# Design review: a minibinder against a Saprospiraceae exonuclease domain-containing protein

The starting design is a 70-residue minibinder that lays two helices against an exonuclease domain-containing protein from a Saprospiraceae bacterium. All structures and binding outcomes here are computed predictions, not measurements.

Target sequence, possibly one domain of the protein: MGFVILDLEATCWKPDQPGREQEVIEIGACLLNPLCEIDSRFSKLIKPEKFPFLSTYCVSLTGISQEEINRSRTFDVVWHEFLDWIDEHADDSIGIFCWGKYDRELLLNSCYKYGLPADCLNSYSDLKQAYAYMKGLSKQVGLDRALTMEGISFEGNRHRALPDAYNLSKLFVKYFDEFLNGRRR

Starting design: LPNMSPAERRRFEKFQEYKGKILERLAANADDPAAVKNNTALLRTLFEDYGLSPDDARALADRYVAAGQQ

Co-folded model of the target and the binder:
Amino acid sequence: MGFVILDLEATCWKPDQPGREQEVIEIGACLLNPLCEIDSRFSKLIKPEKFPFLSTYCVSLTGISQEEINRSRTFDVVWHEFLDWIDEHADDSIGIFCWGKYDRELLLNSCYKYGLPADCLNSYSDLKQAYAYMKGLSKQVGLDRALTMEGISFEGNRHRALPDAYNLSKLFVKYFDEFLNGRRR
Amino acid sequence: LPNMSPAERRRFEKFQEYKGKILERLAANADDPAAVKNNTALLRTLFEDYGLSPDDARALADRYVAAGQQ
């Protein structure tokens, strides 16, 4: 079984704008083998279509420029590249692991809009919820807080999909038994 | 099993390769309780993925770990 540690970046606004649908603008992932070693990485920007102009807040948070996103491919192209990457590097079934449930909803909505296959998301596990349960926390915590609580130094740029996925993989490896057995329980 | 299909044989060979590598880690890190715990969990997960029940996977992994600690 391969372990896909996935993170997304999406369009966002401050203050929050409930009438605006968030769109995925970055996918980052690490593929771990059965030894929990990173075999491959995936990192792609995605051009949003419904709300193509990044807010000042989004640019400030992610460091993704409007020029970069304008040169990027759309979700349908990048999603096929992601699925091809999984097929190239994973011979067996995979599990997808993210920090929170929202990333699953973003991907499912995007796949629905473009008429794309989403079968890999059937194996989606929320590590944010599992971590809160394992630690006995009264509420879920963000990834930065969890890494700080574990004494894990963050490597790379925060709020970018691949660096976030990579640092999440450190937490996944540290608590491999709890995260995998927690799925069964 | 002598009559495996080519796909079954590749799956078995990968399983044996990963099992061997996990057992090497267990031997190399026998004095580190955290490493033993994590590598035991990797071994159980490998057995479950190959098709053992959770109970059989745990029992078999524990047997390999016990043999390696002698």
């Amino acid at each position: 079984m391969g372990f896909v540690i996935l993170d997304l970046e999406a369009t966002c606004w401050k203050p929050d704008q409930p009438g605006r649908e968030q769109e995925v603008i970055e996918i980052g992932a690490c593929l771990l083998n059965p030894l929990c070693e990173i075999d491959s990485r995936f990192s792609k920007l995605i051009k949003p279509e419904k709300f193509p102009f990044l807010s000042t807040y989004c640019v400030s948070l992610t460091g993704i420029s409007q020029e970069e996103i304008n040169r990027s491919r759309t979700f349908d192209v990048v999603w096929h590249e992601f699925l091809d990457w999984i097929d190239e590097h994973a011979d067996d079934s995979i599990g997808i692991f993210c920090w929170g449930k929202y990333d699953r909803e973003l991907l499912l909505n995007s796949c629905y809009k473009y008429g794309l296959p989403a079968d890999c998301l059937n194996s989606y596990s929320d590590l944010k919820q599992a971590y809160a349960y394992m630690k006995g926390l009264s509420k879920q915590v963000g990834l930065d807080r969890a890494l700080t609580m574990e004494g894990i130094s963050f490597e790379g740029n925060r709020h970018r999909a691949l660096p976030d996925a990579y640092n999440l993989s450190k937490l996944f490896v540290k608590y491999f038994d709890e995260f995998l057995n927690g799925r069964r329980r | 099993l002598p009559n495996m299909s080519p796909a079954e044989r590749r799956r078995f060979e990968k399983f044996q390769e990963y099992k061997g590598k996990i057992l090497e880690r267990l031997a190399a890190n026998a004095d580190d309780p955290a490493a033993v715990k994590n590598n035991t969990a990797l071994l159980r997960t490998l057995f479950e993925d190959y098709g053992l029940s959770p109970d059989d996977a745990r029992a078999l992994a524990d047997r390999y770990v016990a043999a390696g600690q002698q």

On binder helix 1, Y18, K21, I22 and R25 gather around the target's loop residue L35, while K14 and R25 form salt bridges with target D91 and E37, respectively. On helix 2, A41, L42 and T45 rest against target F176, and K37 and R44 pair with target E178 and D177. Binder D49 hydrogen-bonds to the backbone of target M1.

Every swap is in the binder. Each mutant is built on the running best, initially the starting design, and compared with it.

## 1. R25Q, L42S and E48I

Following R25Q, L42S and E48I, the binder is predicted to bind far more weakly. It has no reliable placement, so only the old contacts offer clues. R25 holds target L35 and E37, L42 lies against target L35, C36 and F176, and E48 only grazes target R184. Losing a salt bridge and nonpolar bulk could explain the drop, but the swaps cannot be separated.

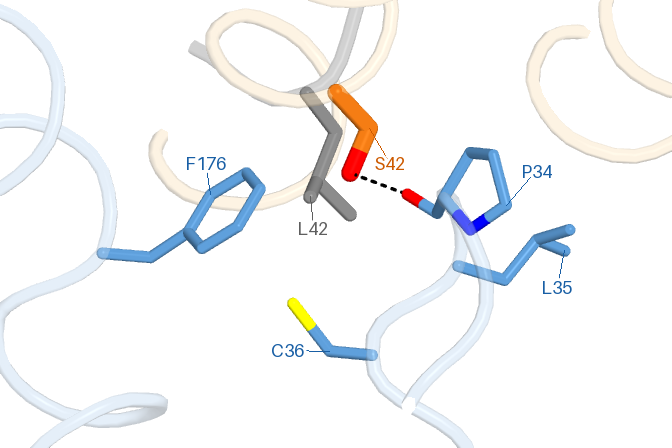
L42S beside target P34, L35, C36 and F176, with the old side chain gray, the new one orange and the target's residues blue. The close-ups each come from a single predicted structure, whose polar contacts are dashed; the description keeps to bonds found in a majority of the models.

## 2. R25W

When R25W is introduced, the modelled complex is much weaker. Arginine touches target L35, hydrogen-bonds to its backbone and pairs with target E37. The mutant's contacts are uncertain, but a bulky, neutral tryptophan cannot keep that salt bridge, which probably contributes. The starting design remains the running best.

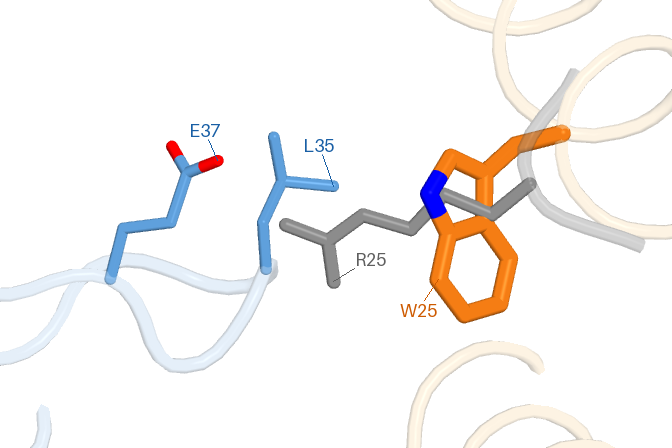
R25W near target L35 and E37, with the mutant overlaid on the earlier design's pose.

## 3. L42R

Given L42R, the mutant is expected to surpass the running best in binding the target. Arginine retains leucine's contacts with target L35, C36 and F176 and adds a hydrogen bond to the backbone of target V173. Its long stem apparently stands in for leucine while its tip reaches a polar partner.

Elsewhere, binder N38 gains hydrogen bonds to the target backbone at K174 and D177, and binder R44 gains one to target N181. L42R is carried forward.

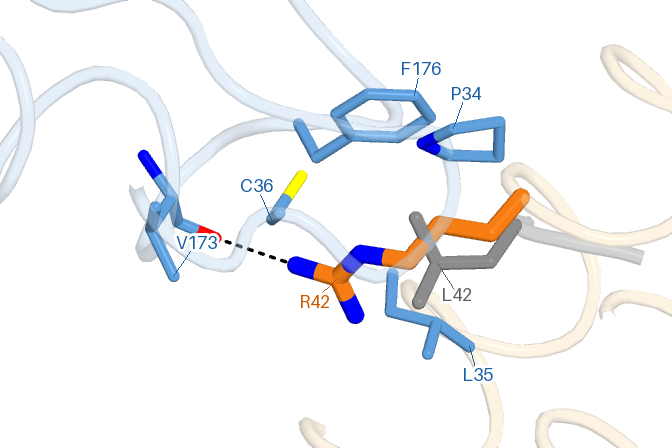
L42R among target L35, C36, V173 and F176.

## 4. K14P, N38A and R42M

For K14P, N38A and R42M, the predicted binding verdict is strongly unfavorable, and no dependable bound arrangement emerges. Alanine cannot reproduce N38's hydrogen bonds to the target backbone at K174, F176 and D177, nor can methionine replace R42's bond to target V173. K14 only brushes target D91, but proline could distort helix 1. Any of these may contribute, and none is kept.

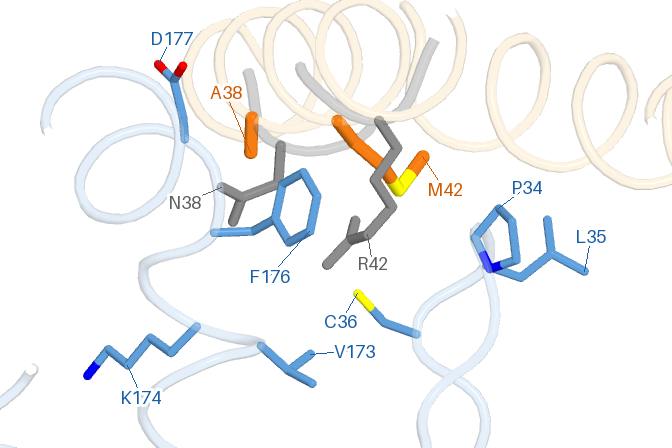
R42M and N38A near target V173, K174, F176 and D177, with the mutant overlaid on the earlier pose.

## 5. F12Y, K37R and N38Q

Following F12Y, K37R and N38Q, the binder is predicted to bind more strongly. R37 forms salt bridges with both target D177 and E178, where lysine pairs only with E178. Q38 keeps the bonds to the target backbone at F176 and D177, loses the one at K174, and adds contact with target Y175 and a hydrogen bond to target E178. Neither residue at binder position 12 makes a lasting contact.

The longer reach at 37 and 38 plausibly outweighs two losses, R42's contact with target L35 and R44's bond to target N181, though no swap is isolated. All three join the running best.

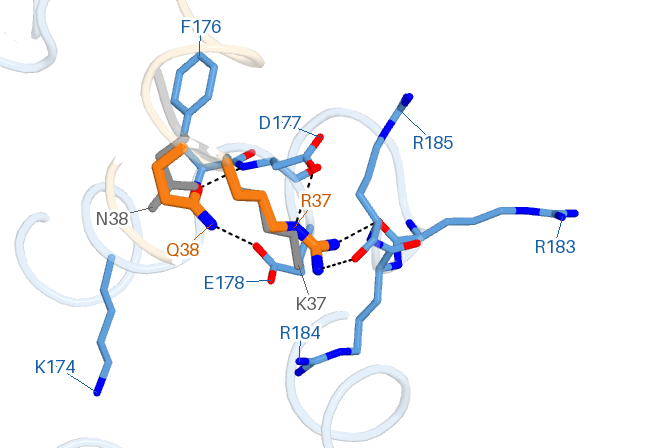
N38Q and K37R beside target K174, F176, D177 and E178.

## 6. K21E, R37K and T45R

When K21E, R37K and T45R are introduced, the computed complex is far weaker. E21 still touches target L35, but K37 loses arginine's salt bridges and merely skims target E178. R45 extends threonine's contact with target F176 to F3 and L180, yet brings a positive charge near target R184. Binder Q38 also loses its backbone bonds. Repulsion and a disrupted polar network are both plausible causes, and the mutant is dropped.

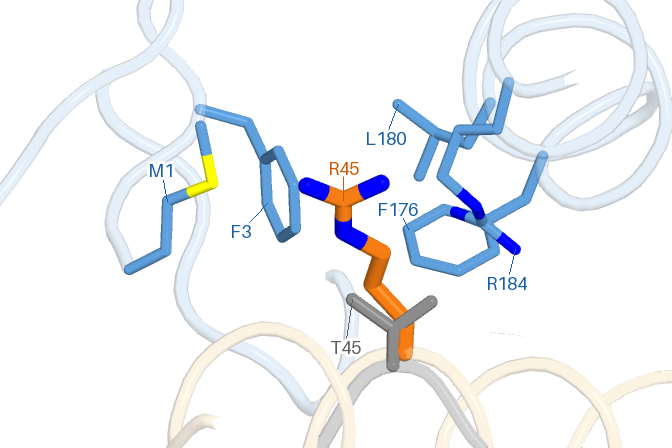
T45R among target F3, F176, L180 and R184.

## 7. K14F, R37E and R44Y

Given K14F, R37E and R44Y, binding is expected to fall far short of the running best. The mutant cannot be placed with confidence. Both replaced arginines pair with target D177, and R37 also with target E178, so removing them and adding an acid probably suits this patch poorly. K14 has little contact to lose, and phenylalanine's effect there is unclear.

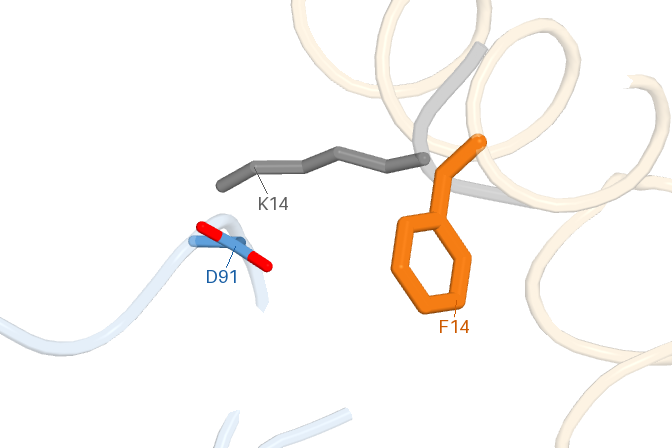
K14F near target D91, with the mutant overlaid on the earlier pose.

## 8. R11K, I22Q and R42H

Looking at R11K, I22Q and R42H, the computed binding verdict is heavily unfavorable. In the running best, R11 pairs with target D92, I22 leans on target L35, and R42 bonds to target V173. The new contacts are unresolved, but glutamine puts a polar group at a nonpolar contact, and histidine probably lacks arginine's reach. The swaps are discarded.

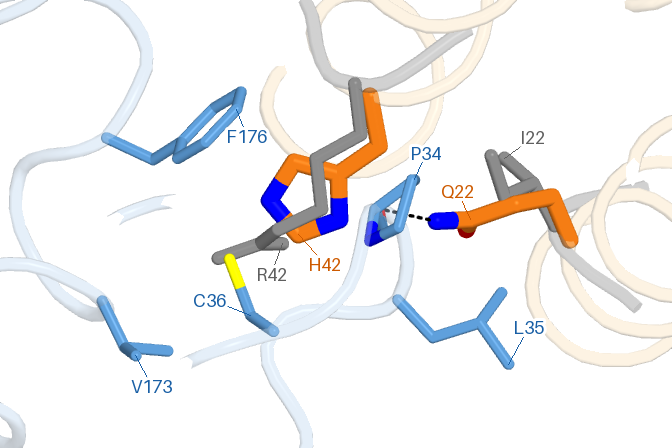
R42H and I22Q around target L35, C36, V173 and F176.

## 9. R42E

Following R42E alone, predicted binding is far weaker, with no settled position on the target. Glutamate's charged side chain cannot donate a hydrogen bond to the backbone of target V173, and it is likely costly to bury beside target C36 and F176. R42 stays.

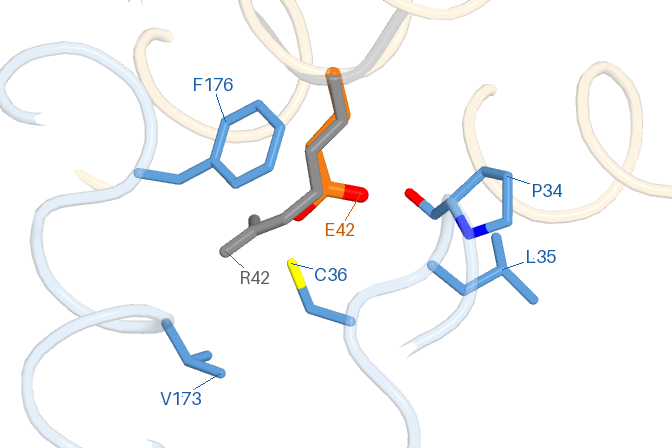
R42E near target C36, V173 and F176, with the mutant overlaid on the earlier pose.

## 10. Q38D

When Q38D is introduced, the predicted complex is much weaker. Glutamine engages the target from Y175 through E178, whereas aspartate makes no consistent contact. Binder R37 also lets go of target D177, and binder A41 of target F176. Aspartate is shorter, lacks the amide donor and carries the same charge as this patch, all of which may loosen helix 2's hold. Q38 stays.

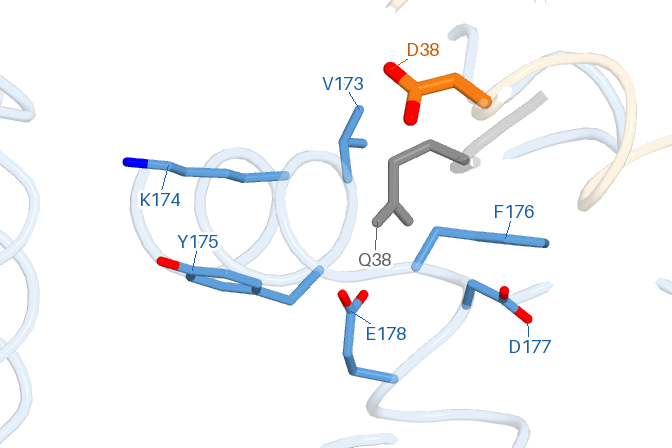
Q38D beside the target stretch from V173 to E178.

## 11. R42K

Given R42K, the mutant is expected to bind far less well than the running best. Lysine keeps the charge and touches target L35, C36 and F176, but misses the bond to target V173. Binder R37 and Q38 also lose their close fit against target D177 and Y175, respectively. This suggests that charge is not enough, and that the hydrogen-bonding geometry of arginine matters.

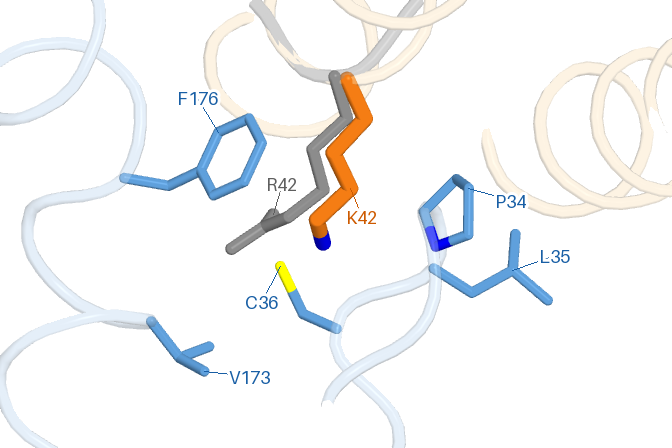
R42K among target L35, C36, V173 and F176.

## 12. K14R, R37D and R44D

For K14R, R37D and R44D, the modelled binding verdict is sharply unfavorable. Binder R14 and R10 gain salt bridges to target D91, but neither new aspartate keeps hold of the target, and Q38 loses its backbone bonds. The gains on helix 1 apparently cannot offset reversing the charges that face target D177 and E178. The running best is unchanged.

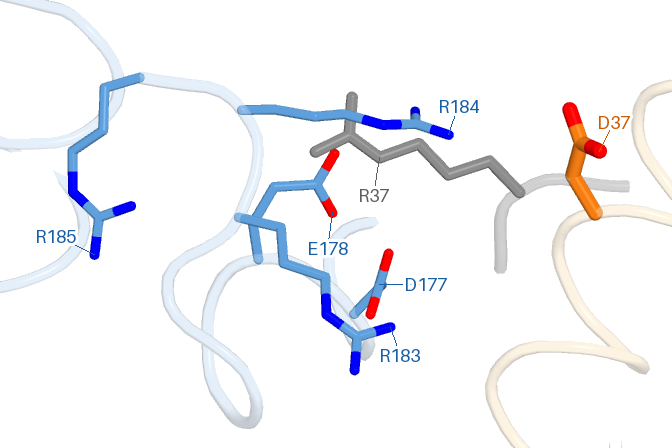
R37D near target D177, E178 and R184.

## 13. R37K, R42F and T45N

Following R37K, R42F and T45N, the binder is predicted to hold the target far more weakly, and its placement is uncertain. Phenylalanine cannot supply R42's bond to target V173, lysine may not span target D177 and E178 as R37 does, and asparagine offers target F176 less nonpolar surface than threonine. Their separate effects are unknown, and none is kept.

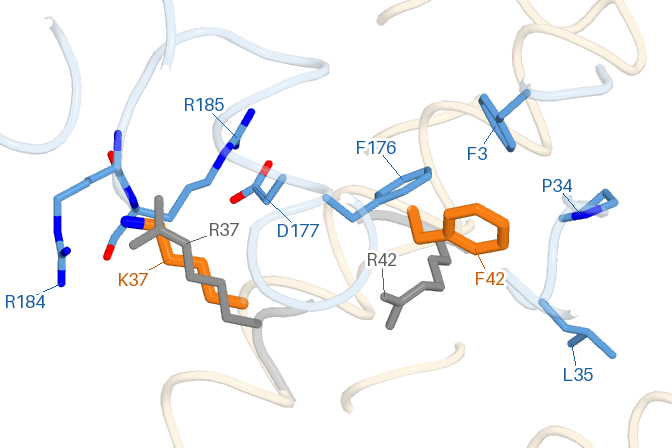
R42F and R37K near target L35, F176 and D177, with the mutant overlaid on the earlier pose.

## 14. R10E, T45F and L52G

When R10E, T45F and L52G are introduced, the modelled complex is tighter. Threonine touches only target F176, while F45 nestles against target M1, F3, F176 and L180, a nonpolar patch well suited to an aromatic ring. Binder positions 10 and 52 make no persistent target contact before or after. T45F is therefore the likeliest contributor, although it is not tested alone. All three swaps are carried forward.

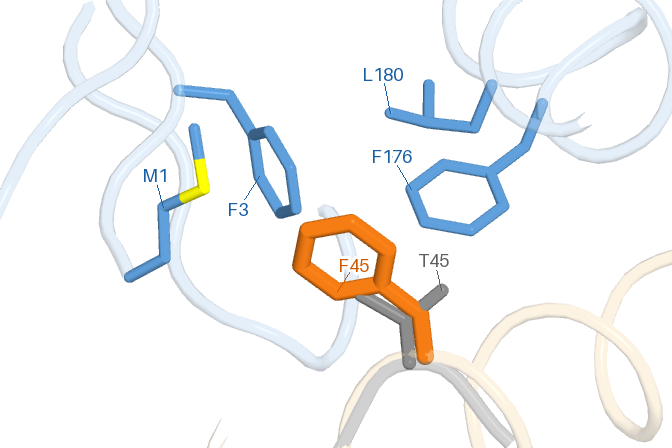
T45F among target M1, F3, F176 and L180.

## 15. Y18K, R42E and F45V

Given Y18K, R42E and F45V, the mutant is expected to trail the running best in binding by a wide margin. No trustworthy pose results. The swaps remove the ring lying on target N33, P34 and L35, the bond to target V173, and much of the bulk facing target F3 and L180. R42E is very damaging alone in mutant 9, so this says little about the other two.

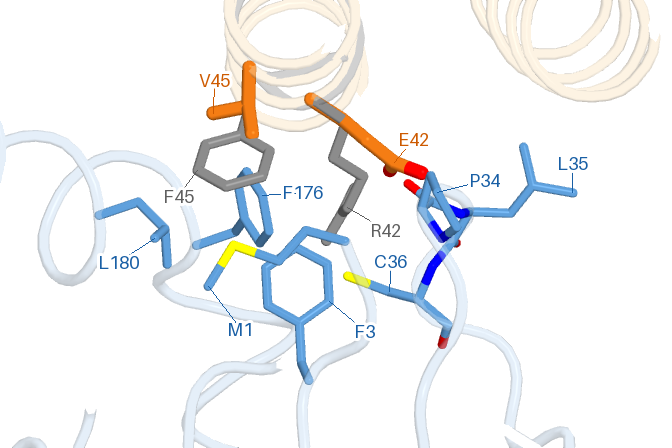
F45V and R42E near target F3, C36, F176 and L180, with the mutant overlaid on the earlier pose.

## The final design and what the target wants

The best design overall is mutant 14, which carries R10E, F12Y, K37R, N38Q, L42R, T45F and L52G. It is predicted to bind far better than the starting design, with a confidently modelled interface.

Final sequence: LPNMSPAERERYEKFQEYKGKILERLAANADDPAAVRQNTARLRFLFEDYGGSPDDARALADRYVAAGQQ

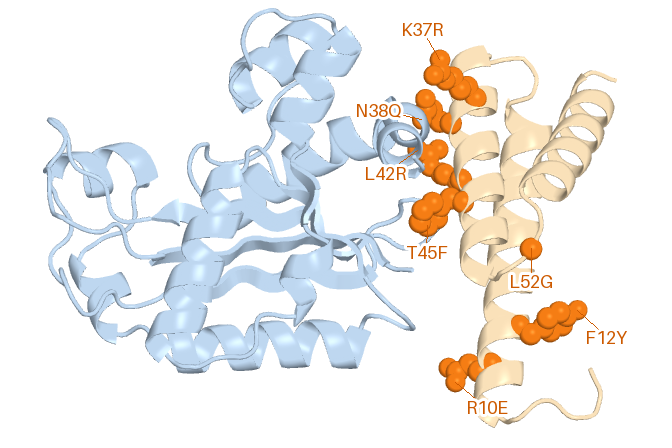
The whole final complex, with the target pale blue, the binder pale orange and side chains that differ from the start as orange spheres.

The predictions favor a binder whose helix 2 covers target F176 and bonds to the backbone and acids around it. The best-supported choices are arginine at binder position 42, reaching target V173, and glutamine at 38, bonding to the neighboring target backbone. Combined swaps also support arginines at 37 and 44 facing target D177 and E178, and a large nonpolar side chain such as phenylalanine at 45. On helix 1, the favored design keeps Y18, K21 and I22 around target L35, with R25 bridging to target E37.

The predictions disfavor lysine or glutamate at binder position 42, aspartate at 38 and tryptophan at 25. With less certainty, because other swaps accompany them, they also argue against acids at 37 and 44 and a positive charge at 45 beside target R184.